# Designing a minibinder against a MazZ domain

A lone leucine sits among charged residues on the first helix of this target, a dATP/dGTP diphosphohydrolase MazZ domain-containing protein from Pseudomonadota. An 87-residue minibinder was modelled against that helix. All structures and changes in binding described here were predicted by computer, and none was measured.

Target sequence: MFRLDLHLERQRRLSKRTFGPGSRAAGVIDHIRKELRELEEAPGDLAEWIDVVVLALDGAWRTGATPAQIIDALLAKQAKNEARSWPDWRTVPSDKAIEHNRADEPIDDSHMKLRE

Starting binder: SAAERFIRNAEDPEEARQAARIVLGLLSKGTSDFAAASEEEQRIVMRFFGDDDNRSSFFAMLDETGDDVKFDLAIRVFEGVFEKMAQ

The leucine, Leu6, shared the target's surface with Arg3, Asp5, Glu9, Arg10, Arg12, Arg13, Lys16 and Arg17, beside a patch formed by Thr66, Pro67 and Ala68. The binder met this surface with its fourth and fifth helices.

A script chose the swaps, all in the binder. Each mutant was made from and compared with the parent sequence, the best design up to that point, and only improvements were carried forward.

## Around the target's Leu6, Glu9 and Arg13

The mutant bearing phenylalanine 59 to threonine was predicted to stick to the target far worse than the parent sequence. The ring had rested against the target's Leu6 and Glu9, and without it no reliable binding pose emerged. Small, polar threonine probably could not cover the same surface.

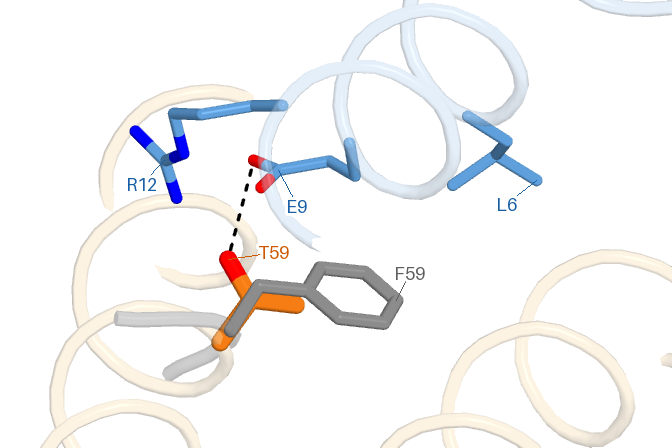
Phenylalanine 59 to threonine, with the old side chain in gray, the new one in orange, and the target's Leu6, Glu9 and Arg12 in blue. In every panel, a dashed line is a polar contact in that particular model; a bond that most other predictions lack is treated as absent in the text.

Introduced together, serine 56 to alanine, phenylalanine 59 to tyrosine and phenylalanine 71 to leucine were a large setback for predicted binding. Ser56 had touched the target's Thr66, while Phe71 lay against its Glu9 and Arg13. The complex became uncertain, and no single swap could be blamed.

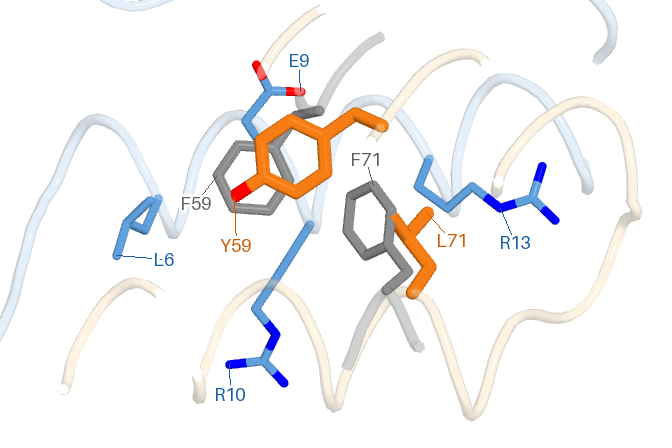
Phenylalanine 59 to tyrosine and phenylalanine 71 to leucine, near the target's Leu6, Glu9, Arg10 and Arg13.

With aspartate 63 to tyrosine applied, computed binding was roughly maintained. A salt bridge to the target's Lys16 gave way to packing against Arg13 and Lys16, and the binder's Glu79 gained contact with Leu6. The new packing may have offset the lost charge pair, but the parent sequence stayed.

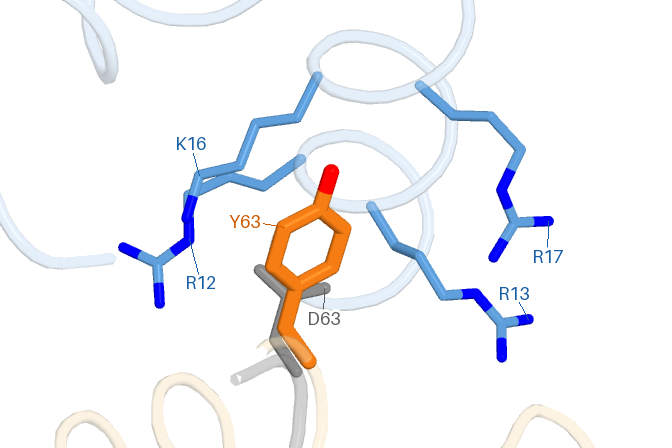
Aspartate 63 to tyrosine, with the target's Arg12, Arg13, Lys16 and Arg17.

The binder carrying aspartate 68 to glutamate, phenylalanine 71 to isoleucine and glutamate 83 to alanine was expected to hold on less well. Besides removing a ring, these swaps altered the residue that bridged the target's Arg13 and Arg17, and removed the side chain hydrogen-bonded to its Met1 backbone. The resulting pose was too doubtful to interpret.

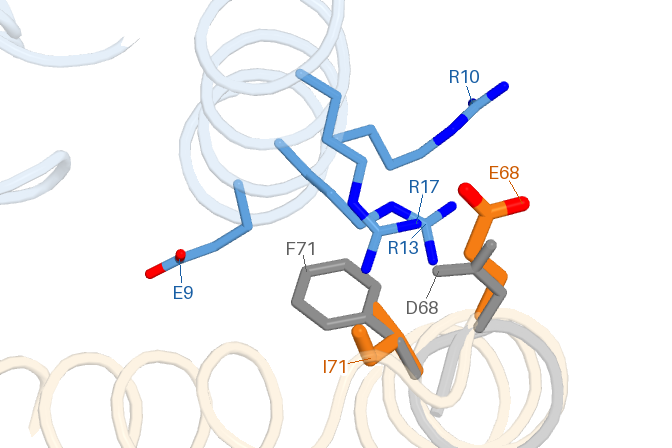
Aspartate 68 to glutamate and phenylalanine 71 to isoleucine, overlaid on the parent's pose by the target's Glu9, Arg10, Arg13 and Arg17.

## The Arg3 and Leu6 end of the site

Combining aspartate 63 to alanine, phenylalanine 71 to leucine and phenylalanine 82 to lysine set predicted binding back severely, leaving no dependable pose. Phe82 had leaned on the target's Arg3 and Leu6. Lysine would bring positive charge beside that arginine, although the lost salt bridge at 63 or ring at 71 could also have mattered.

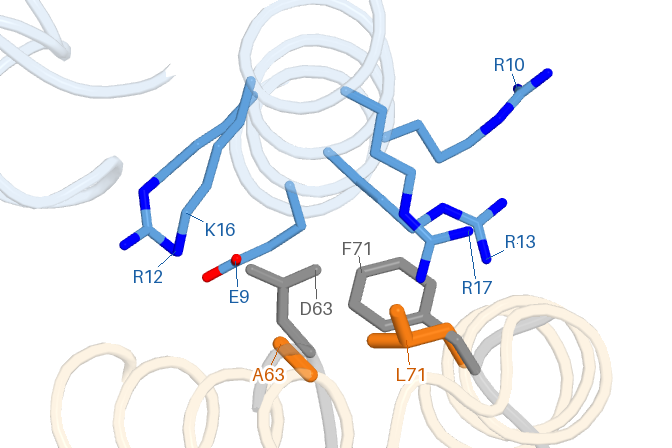
Aspartate 63 to alanine and phenylalanine 71 to leucine, overlaid on the parent's pose near the target's Glu9, Arg13 and Lys16.

With phenylalanine 82 to valine alone, modelled binding was reduced. The binder could no longer be placed with confidence. Valine is hydrophobic, but was perhaps too short to span the target's Arg3 and Leu6.

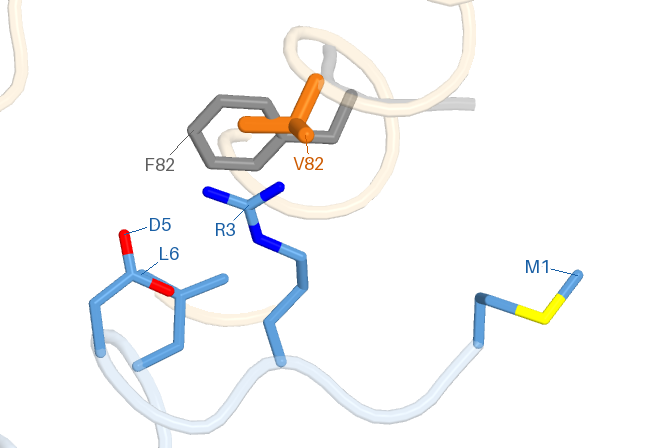
Phenylalanine 82 to valine, with the target's Met1, Arg3, Asp5 and Leu6.

The mutant bearing phenylalanine 82 to aspartate was predicted to stick far worse than the parent sequence. An acid could in principle pair with the target's Arg3, but no convincing complex appeared. Placing a charge against Leu6, near the target's own Asp5, probably added to the cost of losing the ring.

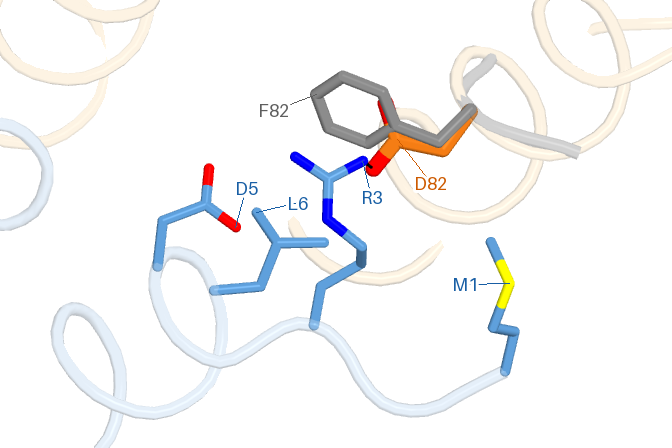
Phenylalanine 82 to aspartate, beside the target's Met1, Arg3, Asp5 and Leu6.

Introduced as a pair, phenylalanine 59 to methionine and isoleucine 75 to leucine were a setback for computed binding. Leu75 kept isoleucine's contacts with the target's Leu6 and Arg10, whereas Met59 held Glu9 but lost Leu6. That made position 59 the likelier cause, though neither swap was tested alone.

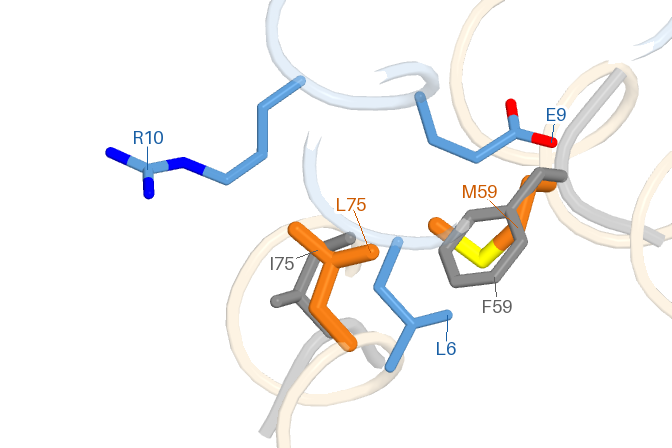
Isoleucine 75 to leucine and phenylalanine 59 to methionine, with the target's Leu6, Glu9 and Arg10.

With phenylalanine 82 to isoleucine in place, binding was expected to weaken. Ile82 still touched the target's Arg3 and Leu6, and the binder's Glu79 also reached Leu6, so the contacts did not explain the loss. Taken with valine and aspartate, it suggested a preference for a broad aromatic side chain.

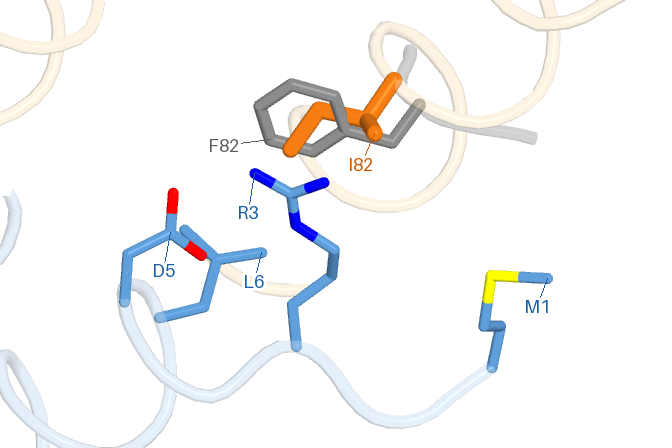
Phenylalanine 82 to isoleucine, near the target's Met1, Arg3, Asp5 and Leu6.

## Across the binder's two contact helices

The binder with aspartate 68 to glutamate and isoleucine 75 to lysine was predicted to grip far less well, and its placement was unclear. Ile75 had nestled against the target's Leu6 and Arg10, where lysine would face a greasy side chain and a like charge. The longer Glu68 may also have disturbed the bridges to the target's Arg13 and Arg17.

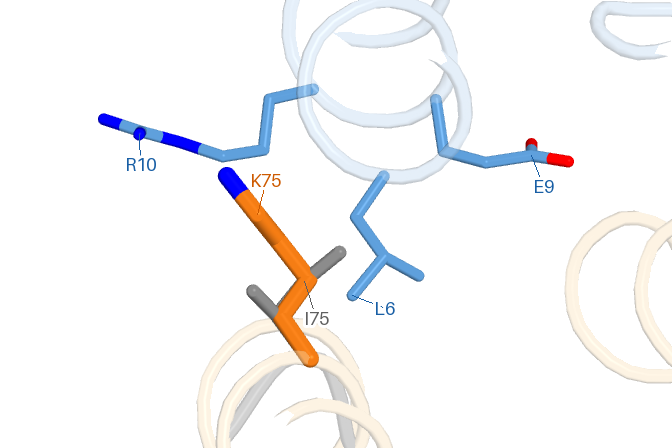
Isoleucine 75 to lysine, overlaid on the parent's pose by the target's Leu6, Glu9 and Arg10.

Together, serine 56 to arginine, phenylalanine 59 to methionine and phenylalanine 71 to leucine were a major setback for modelled binding. No trustworthy pose remained. Both rings that had touched the target's Glu9 were gone, so the result said little about arginine itself beside its Thr66.

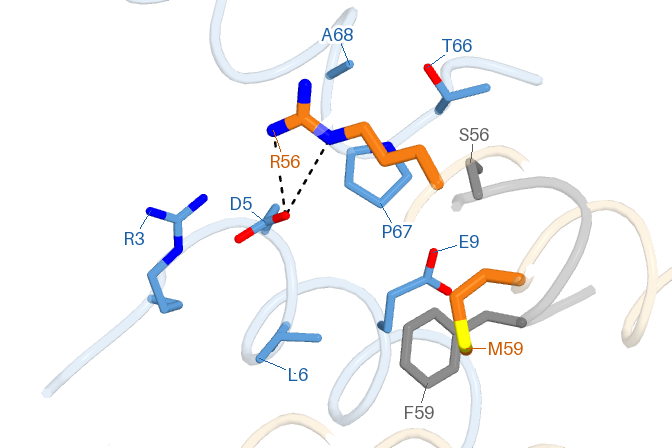
Serine 56 to arginine and phenylalanine 59 to methionine, with target residues including Leu6, Glu9, Thr66 and Pro67.

With aspartate 52 to glutamate, phenylalanine 59 to tyrosine and phenylalanine 71 to isoleucine applied, predicted binding fell sharply. Asp52 had touched the target's Ala68 and sat near its Asp5, a like-charge pairing that glutamate would not remove. The two changed phenylalanines were again plausible causes, but the pose was too uncertain to tell.

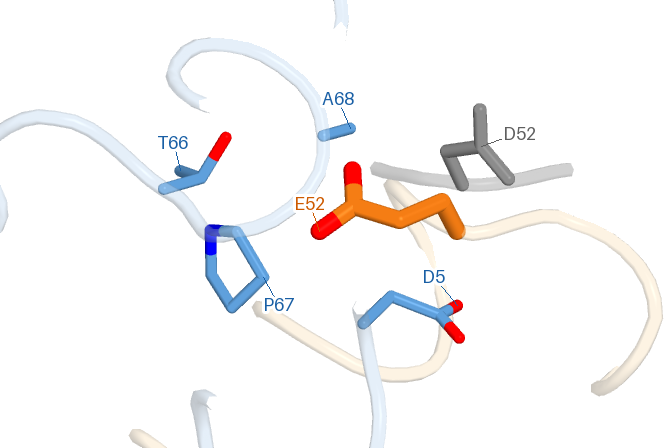
Aspartate 52 to glutamate, near the target's Asp5, Thr66, Pro67 and Ala68.

The mutant bearing alanine 60 to arginine and threonine 65 to isoleucine was predicted to stick better, and became the parent sequence. The contacts offered no clear reason. Ala60 had grazed the target's Arg12, and Arg60 now put a like charge near it, while position 65 made no lasting contact before or after. The binder's Asp63 lost its bridge to the target's Lys16 and paired with Arg12.

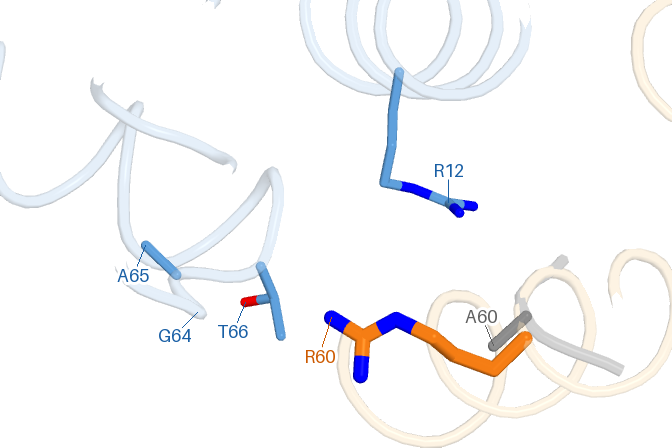
Alanine 60 to arginine, with the target's Arg12, Gly64, Ala65 and Thr66.

Introduced into this parent, aspartate 63 to glycine and phenylalanine 78 to asparagine were a heavy blow to computed binding, with no well-defined complex. Phe78 had helped cover the target's Leu6, a job poorly suited to polar asparagine. Glycine removed the bridge to its Arg12 and may also have loosened the binder's helix.

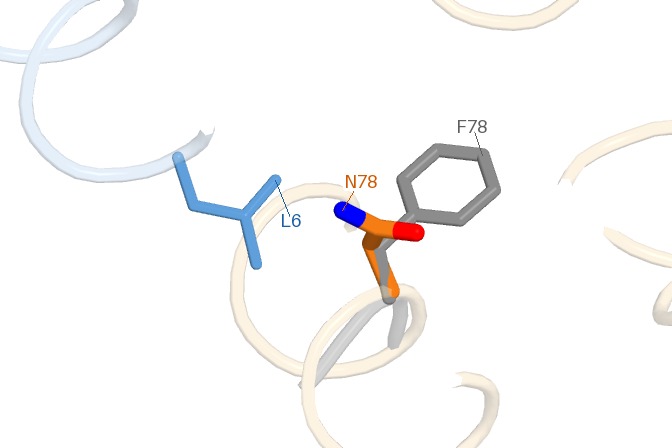
Phenylalanine 78 to asparagine, overlaid on the parent's pose beside the target's Leu6.

## The Thr66 patch and the surrounding scaffold

With serine 56 to histidine applied, predicted binding was enhanced, and the swap was kept. Serine had packed only against the target's Thr66. Histidine retained that contact, reached Pro67 and hydrogen-bonded to Glu9. Its ring offers both a flat surface and polar nitrogens, which seemed to suit a spot between a proline and an acid.

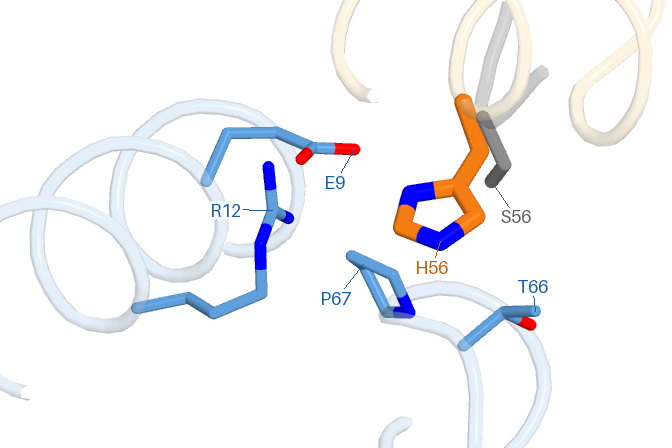
Serine 56 to histidine, with the target's Glu9, Arg12, Thr66 and Pro67.

The binder carrying alanine 10 to serine, serine 57 to alanine and phenylalanine 78 to methionine was expected to stick about as well as the parent sequence, and was not adopted. Binder positions 10 and 57 had no consistent contact with the target. Met78 still lay against its Leu6, suggesting that another sizeable hydrophobic side chain could serve here.

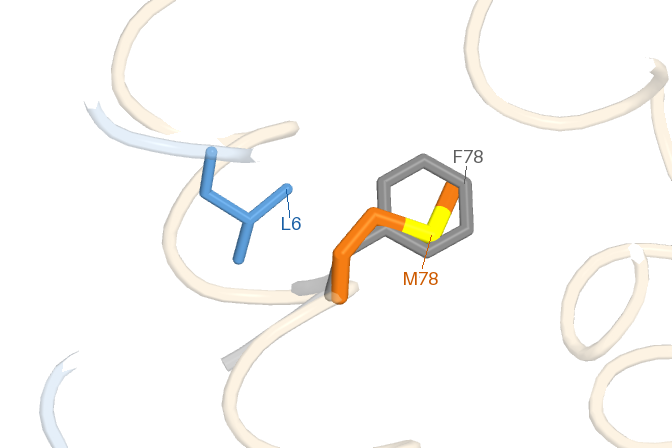
Phenylalanine 78 to methionine, beside the target's Leu6.

Made together, threonine 31 to serine and glycine 50 to proline were a large setback for modelled binding. Neither original residue had steadily touched the target, yet the pose became unreliable. The cause may have been internal, since proline could have distorted the binder's third helix just ahead of the contacting fourth.

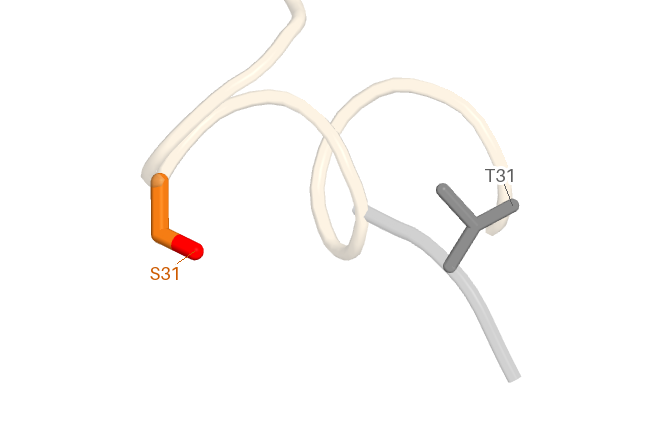
Threonine 31 to serine, overlaid on the parent's pose, with no target residue close enough to draw.

With histidine 56 to serine, arginine 60 to alanine and leucine 73 to glycine applied, computed binding was greatly reduced. Ser56 lost the hydrogen bond to the target's Glu9 and only brushed the patch, and Ala60 made no stable contact. The binder's Asp63 left the target's Arg12 and Arg13 for Lys16, while Asp72 gained a bridge to Arg13. Position 73 lay off the interface, but glycine there may have destabilized the fifth helix, so the two reversions could not take all the blame.

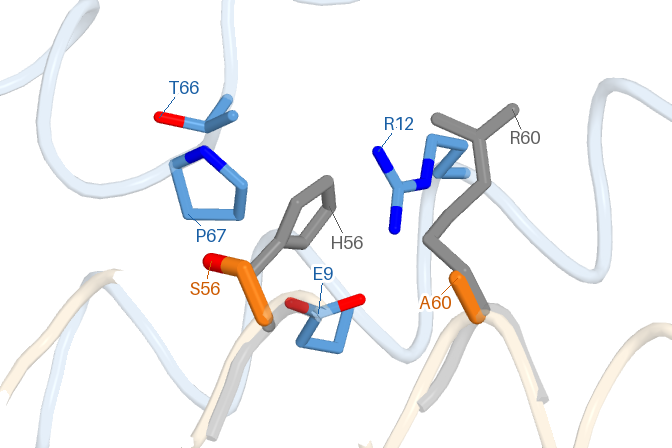
Histidine 56 to serine and arginine 60 to alanine, with the target's Glu9, Arg12, Thr66 and Pro67.

The mutant bearing aspartate 53 to methionine, arginine 60 to lysine and glycine 66 to alanine was predicted to stick better, and all three swaps were kept. Met53 packed against the target's Thr66, which aspartate had not, and Lys60 only skimmed Arg12, perhaps easing repulsion. The binder's Gly66 had scarcely reached the target's Arg13, but the backbones of Ala66 and Leu62 now hydrogen-bonded to it. His56 also settled against the target's Arg12. Any of these changes could have contributed.

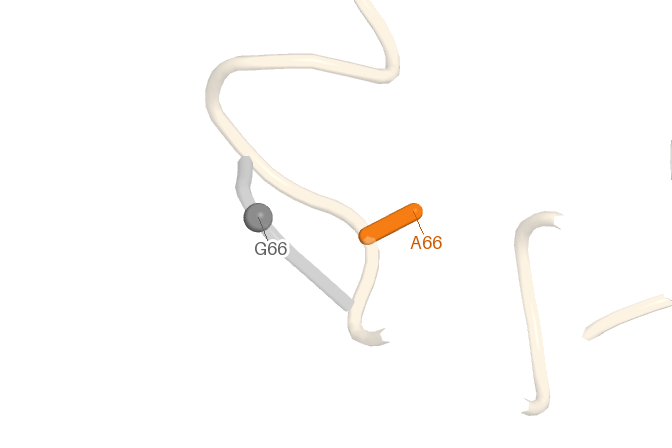
Glycine 66 to alanine, with the parent overlaid on the mutant's pose and no target residue close enough to draw.

## The whole interface

That mutant was the best design overall, predicted to bind far better than the starting binder. It differed from the start by Met53, His56, Lys60, Ile65 and Ala66, and its interface was modelled with confidence.

Final binder: SAAERFIRNAEDPEEARQAARIVLGLLSKGTSDFAAASEEEQRIVMRFFGDDMNRHSFFKMLDEIADDVKFDLAIRVFEGVFEKMAQ

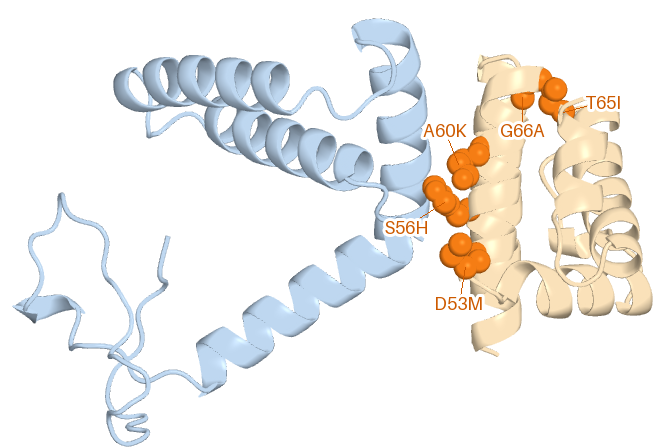
The final complex, with the target in pale blue, the binder in pale orange and side chains that differ from the start as orange spheres.

The predictions favored a hydrophobic cover over the target's Leu6, built from the binder's Phe59, Ile75, Phe78 and Phe82, with Phe71 lying along the target's Glu9, Arg10 and Arg13. Single swaps supported phenylalanine at 59 and 82, whereas the evidence for 71 and 75 came only from combinations. Position 78 appeared to accept methionine.

Around that core, the favored design matched charges. The binder's Asp63, Asp68 and Asp72 paired with the target's arginines, and its Arg55 with the target's Asp5, though tyrosine was tolerated at 63. At the rim, the clearest predicted gain came from histidine at 56, which could both pack and hydrogen-bond. Met53, Lys60, Ile65 and Ala66 were supported only as parts of groups.

The predictions argued against shrinking the rings at 59, 71 and 82, against polar or charged replacements facing the target's Leu6 and, more tentatively, against introducing glycine or proline into the binder's helices.